# Side-chain swaps in an antibody Fv directed at a HigA antidote protein

An arginine in a target loop stood out at this site: the starting antibody met both its side chain and its backbone, using three residues of CDR-H3. Around it lay more basic residues, interspersed with nonpolar ones. The target was a HigA-family addiction module antidote protein from Pseudomonadota. All structures and binding outcomes here were predicted by computation, and none came from an assay.

Target sequence: MPKTSRSSTITEPGSASAGFGPAIHPGEILREDYLVPLRLTPYALAKRLRVPRTRIERLAAGRTSVTADTALRLARFFGTTPQFWMNMQASHDLAVAAAATKEELEAIRALEQAA

Starting Fv: VH: EVQLVESGGGLVQPGGSLRLSCAASGFTLSKYQMNWVRQAPGKGLEWVGEIENDGGIDTTHYAESVKGRFTISRDDSKNSLYLQMNSLKTEDTAVYYCARDSIPLNTIDPKDDYIMPWGQGTTVTVSS VL: DIVMTQTPLSLSVTPGQPASISCKSSQSLEILDVINLLNWVLQKPGQSPQRLIYEGSNRDSGVPDRFSGSGSGTDFTLKISRVEAEDVGVYYCMQEKSPWTFGQGTKLEIK

The predicted pose of the binder on its target:
Amino acid sequence: MPKTSRSSTITEPGSASAGFGPAIHPGEILREDYLVPLRLTPYALAKRLRVPRTRIERLAAGRTSVTADTALRLARFFGTTPQFWMNMQASHDLAVAAAATKEELEAIRALEQAA
Amino acid sequence: EVQLVESGGGLVQPGGSLRLSCAASGFTLSKYQMNWVRQAPGKGLEWVGEIENDGGIDTTHYAESVKGRFTISRDDSKNSLYLQMNSLKTEDTAVYYCARDSIPLNTIDPKDDYIMPWGQGTTVTVSS
Amino acid sequence: DIVMTQTPLSLSVTPGQPASISCKSSQSLEILDVINLLNWVLQKPGQSPQRLIYEGSNRDSGVPDRFSGSGSGTDFTLKISRVEAEDVGVYYCMQEKSPWTFGQGTKLEIK
């Protein structure tokens, strides 16, 4: 089993900090915690997952998102949950989107103010 | 029975073009990564390129020696693989084989096998 | 590219005697600590290539048990325990850790 040094940075609901963790793309975790330690190339992993080579290459490069299909295959192969991959993707997407739209989000009046 | 049969080889002048075909039987060609491999006279085997289906869209990769000159394509209605060779050089003289990867893509079928079939080859000669 | 180097390039063997072919790769072919993405392929005279061994040591269906593959990482060996006349041809190692590359081939002949 590959050794992971990364912990979830997802803040628990109701935390006073309420922020999102770092924008870590699931492809970085795939590369650093799985491919490198296991001596897998994206080419070799794709063969094991029975998916086209480019799907794994793009994911590992951080250029595409983990889909549910890919998450299920990664989970089956590496012995993780599919949620492990999907939650990383969700956290990454939220962190990127929050940073990109901070001022627009702050302009939305909270429901308490609308009442 | 799983079979691959290449055709379309012949004699062509440098700078010319030729299209090779590989007819597959006994399996669905689009379920597998397919490869072209060539063998120059008296020489060993050299990978030329591959094609695989990615969600209904073909993706291809090529050896550096043929990139930009060769194009791999597939016709699912004929269960056939093609190699279009343009700007041919004398160095392209070889027997050309199509070969199937052993592991199917995207789906699992009880009829899937895990063998690596090769065709019989078709000879391309590029000379003045 | 991963370079594959075979020795010897030619082998002449008396029927019934063993043969051994070495293959070295420029990079480790090991994945998952235990799987080696190395195949052995035979091209008999006038025929197309056919795979004999996959993942370093597994025989394909129908391949006689006198053929055995061993080795790991960068060093691999194909052995034929008792060479028979139908074993003549050119043997190639090939790797599948990246797009296929092949050794130069080892021609096996009967004395």

Numbering ran sequentially along each chain. Binder residues are marked VH or VL, and unmarked residues belong to the target. Each trial modified the incumbent, the best design up to that point.

Trial 1. VH Q33->W + VH T59->L replaced a glutamine hydrogen-bonded to target Y43 and K47 and a threonine resting against T54. Predicted binding remained comparable, and the starting design was kept. The tryptophan lay against K47, R50 and V51, while the leucine still touched T54. Added packing may have offset the lost hydrogen bonds.

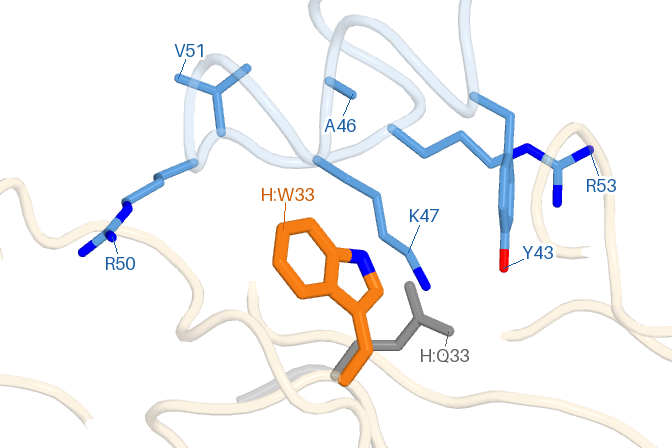
VH Q33->W is shown with Y43, K47, R50 and V51, the old side chain in gray, the new in orange and target residues in blue. Only one of the repeated predictions is pictured each time, with dashes for its possible hydrogen bonds; the discussion ignores those that don't recur across predictions.

Trial 2. VH N106->F changed a CDR-H3 residue that made backbone hydrogen bonds with target R50 and R73. The modelled complex seemed far more loosely bound, and the swap was dropped. No reliable pose emerged, so contacts could not explain the loss.

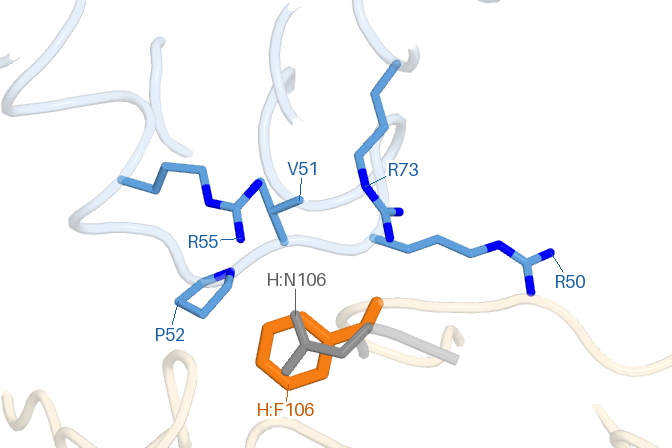
VH N106->F is shown with target R50, V51, P52, R55 and R73.

Trial 3. VH Q33->I removed the CDR-H1 amide that bonded to target Y43 and K47. Compared with the incumbent, it produced far looser predicted binding. The Fv could not be placed with confidence. Isoleucine probably offered neither glutamine's hydrogen bonds nor tryptophan's broad compensating surface.

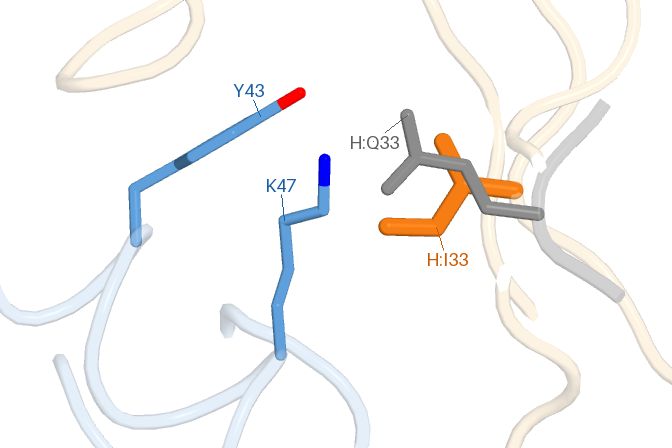
VH Q33->I is shown with target Y43 and K47.

Trial 4. VH N106->F + VH D109->N altered the asparagine bonded to target R50 and R73, along with a nearby aspartate lacking any stable contact. The pair tightened predicted binding and was carried forward. The phenylalanine kept the R50 backbone bond and lay against V51, P52 and R55. R50 also gained a bond to the VH T107 backbone and a salt bridge to VH D113, while losing VH Y114. Since phenylalanine alone had fared badly, neutralizing VH D109 may have let the loop accommodate the ring.

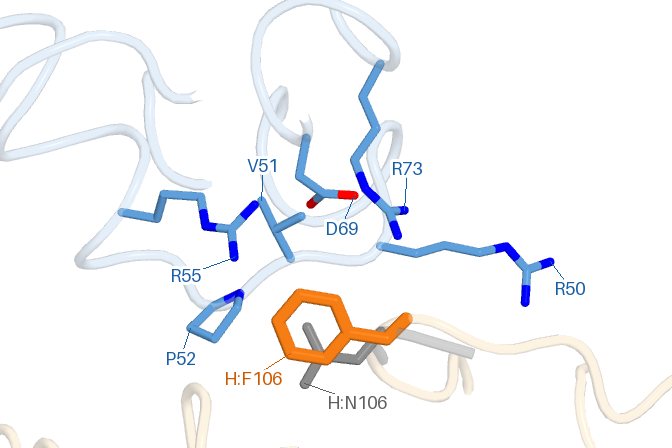
VH N106->F is shown with target R50, V51, P52, R55, D69 and R73.

Trial 5. VL L37->I changed a CDR-L1 leucine that only grazed target A44 and R48. Predicted binding deteriorated sharply, and the leucine stayed. No dependable pose remained. Such marginal contacts did not explain the loss, although branching nearer the backbone might have disturbed the loop.

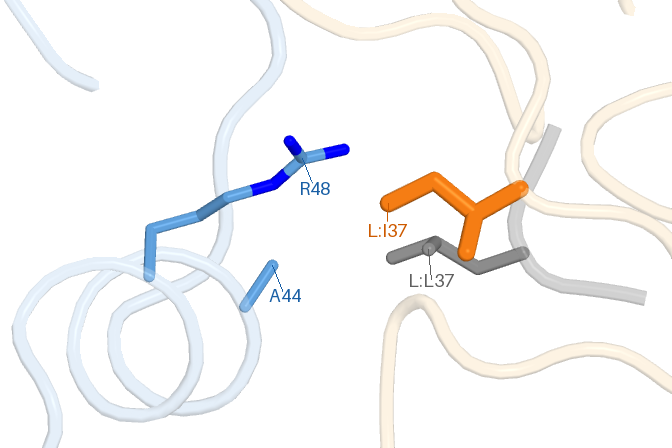
VL L37->I is shown with target A44 and R48.

Trial 6. VH L105->W + VH F106->Y enlarged both CDR-H3 residues covering target V51 and P52. The computed complex seemed much more loosely bound, and the pair was discarded. Its geometry was uncertain. Crowding was a plausible cause, but neither swap was tested alone.

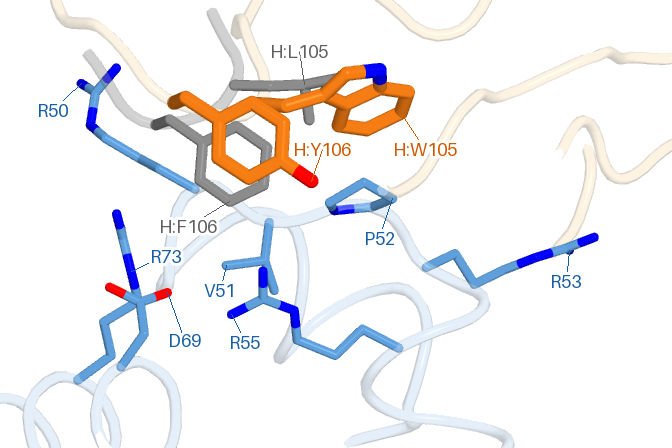
VH L105->W + VH F106->Y is shown with target R50, V51, P52 and R55.

Trial 7. VH E52->R + VL I35->M replaced a CDR-H2 glutamate that touched target P52 and bonded to the R53 backbone, and a CDR-L1 isoleucine lying against R48. The pair gave far looser predicted binding than the incumbent. No convincing arrangement was found. Arginine could not accept the glutamate's hydrogen bond and may have been repelled by this basic surface.

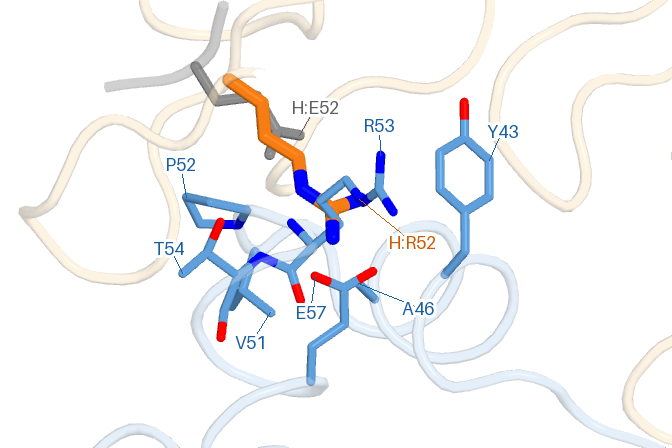
VH E52->R is shown with target P52, R53 and T54.

Trial 8. VH L105->K put a charge where leucine had touched target V51 and P52. Engineered into the incumbent, it loosened predicted binding and was dropped. The lysine found no lasting partner, and neighbouring VH F106 lost its R50 backbone bond and its V51 contact. A cation probably suited neither the nonpolar patch nor the surrounding arginines.

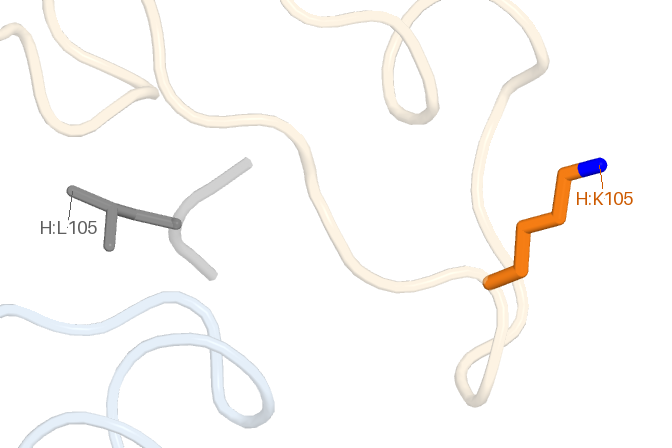
VH L105->K is shown in close-up.

Trial 9. VL S98->N + VL P99->S changed a CDR-L3 serine that brushed target Y43 and a proline set against Y43 and R53. Predicted binding improved, and both swaps entered the incumbent. Each new residue hydrogen-bonded to R53, whose guanidinium group offers several donors. These bonds apparently outweighed the loss of two polar CDR-H2 contacts with T54 and R55, though the credit could not be divided between the swaps.

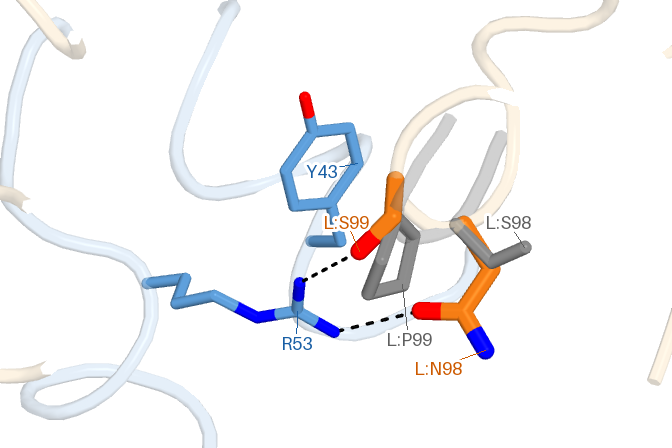
VL S98->N + VL P99->S is shown with target Y43 and R53.

Trial 10. VL D33->E lengthened a CDR-L1 acid that had no persistent target contact. The modelled complex seemed just as tightly bound, and aspartate was retained. Glutamate also lacked a partner, consistent with a position where a small change preserving the charge mattered little.

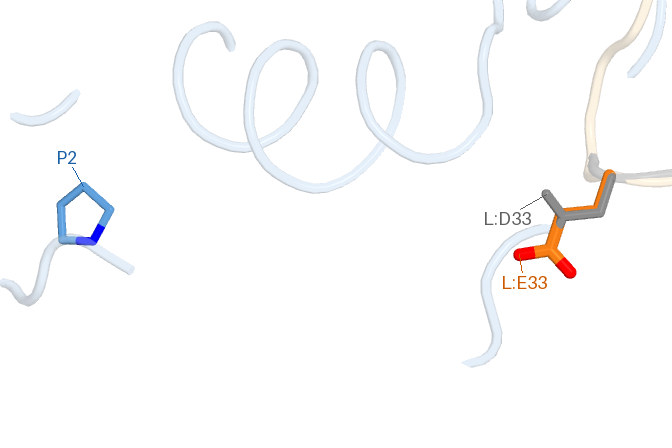
VL D33->E is shown with target P2.

Trial 11. VH E52->Y + VL K97->D replaced the glutamate beside target P52 and R53, and a CDR-L3 lysine bonded to T41 and the R39 backbone. Relative to the incumbent, the pair produced far looser predicted binding. No trustworthy pose resulted. As in trial 7, losing the hydrogen-bond acceptor at VH 52 may have contributed, but the second swap obscured the cause.

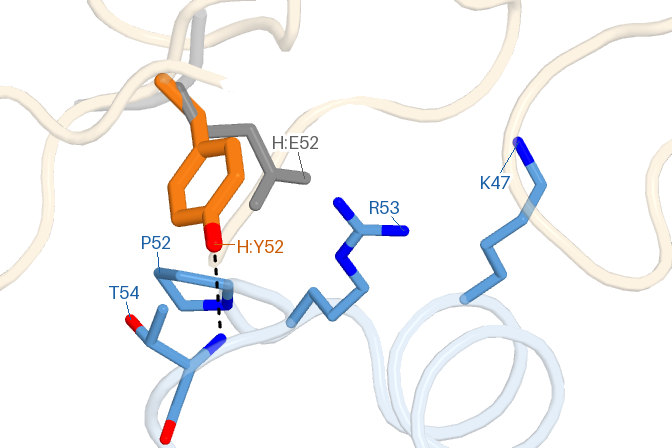
VH E52->Y is shown with target K47, P52, R53 and T54.

Trial 12. VH E50->M + VL K97->L exchanged the CDR-H2 glutamate salt-bridged to target R53 and the lysine contacting R39 and T41. The swaps loosened predicted binding and were not kept. Methionine touched R53 without pairing its charge, and leucine held T41 but lost the R39 bond. Either missing polar interaction could have been responsible.

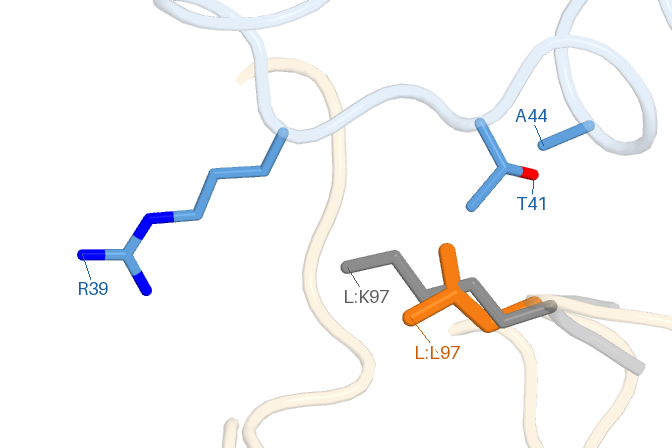
VL K97->L is shown with target R39, T41 and A44.

Trial 13. VL K97->Y changed only the lysine at target R39 and T41. Computed binding improved, and this design became the incumbent. Tyrosine preserved both hydrogen bonds and added packing against R39. That arginine traded its salt bridge with VL E30 for bonds to the backbones of VL S28 and VL E30. A neutral ring bearing a hydrogen-bond donor probably suited this cationic neighbourhood better than lysine did.

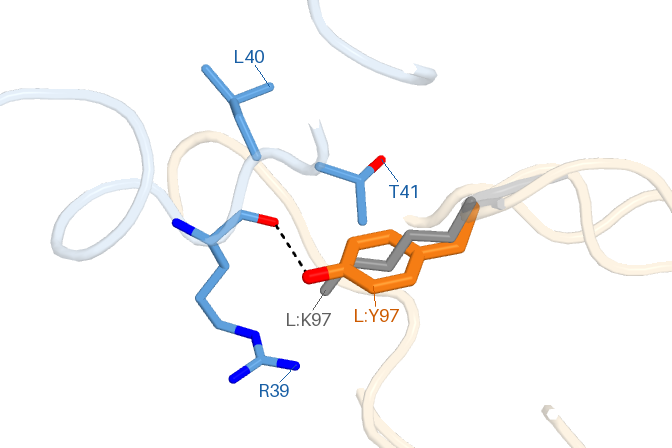
VL K97->Y is shown with target R39, L40 and T41.

Trial 14. VL I35->M, this time alone, replaced the isoleucine against target R48. The predicted complex seemed more loosely bound, so isoleucine stayed. Methionine still touched R48, and the contacts gave no clear explanation, though its greater flexibility may have carried a cost. The larger loss in trial 7, on an earlier incumbent, suggested that VH E52->R had done additional harm.

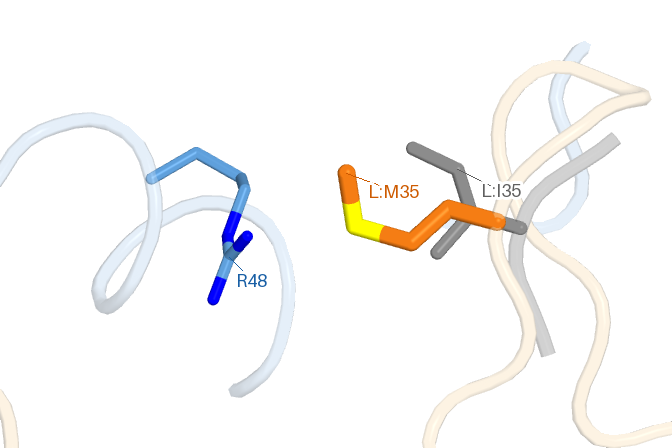
VL I35->M is shown with target R48.

Trial 15. VH L105->I + VH F106->G altered the two residues over target V51 and P52, the second of which also reached R50 and R55. The pair gave looser predicted binding than the incumbent. Isoleucine retained the leucine's contacts, whereas glycine kept only the R50 backbone bond. Loss of the ring's packing was the likelier cause, although it was not isolated.

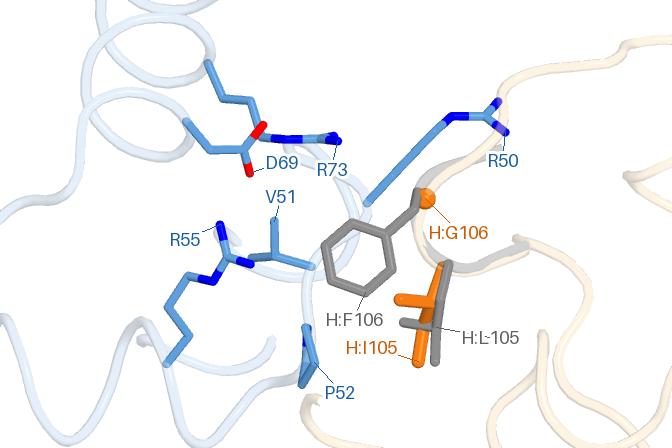
VH L105->I + VH F106->G is shown with target R50, V51, P52 and R55.

Trial 16. VH D113->Y + VL Y97->K replaced the CDR-H3 aspartate paired with target R50 and reverted the tyrosine against R39 and T41. Introduced into the incumbent, they loosened predicted binding and were rejected. The new tyrosine touched R50 without a salt bridge, and the R39 contacts gained in trial 13 disappeared. The reversion probably explained at least part of the loss, leaving the salt bridge's value uncertain.

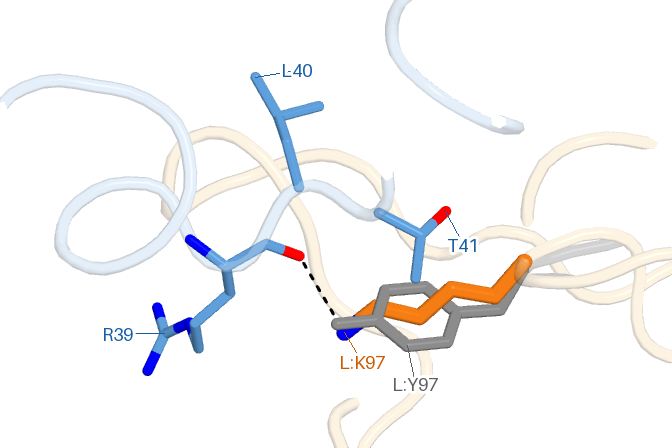
VL Y97->K is shown with target R39, L40 and T41.

The best design came from trial 13 and carried VH N106->F + VH D109->N + VL K97->Y + VL S98->N + VL P99->S. It was predicted to bind far better than the starting Fv, with a confidently modelled interface.

Final Fv: VH: EVQLVESGGGLVQPGGSLRLSCAASGFTLSKYQMNWVRQAPGKGLEWVGEIENDGGIDTTHYAESVKGRFTISRDDSKNSLYLQMNSLKTEDTAVYYCARDSIPLFTINPKDDYIMPWGQGTTVTVSS VL: DIVMTQTPLSLSVTPGQPASISCKSSQSLEILDVINLLNWVLQKPGQSPQRLIYEGSNRDSGVPDRFSGSGSGTDFTLKISRVEAEDVGVYYCMQEYNSWTFGQGTKLEIK

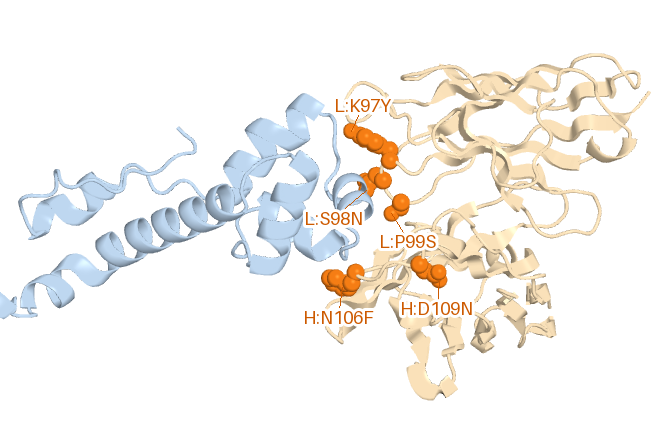
The final complex is shown with the target in pale blue, the binder in pale orange and side chains differing from the start as orange spheres.

Overall, the predictions favored acids and neutral hydrogen-bonding groups facing the target's basic residues. VH E50, VH E52, VL N98 and VL S99 surrounded R53, while VH Q33 bonded to Y43 and K47. VH D113 paired with R50, and the untested VH D101 and VL E55 paired with K47 and R48. At V51 and P52, the models preferred nonpolar VH L105 and VH F106, the latter only when accompanied by VH N109. At R39, they preferred VL Y97, which combined packing with a hydrogen bond.

The predictions disfavored a positive charge at VH 105, isoleucine at VH 33, and the paired swaps that enlarged or trimmed VH 105 and VH 106 or removed interface acids. Even conservative replacements of VL I35 and VL L37 weakened modelled binding, so both were best left unchanged.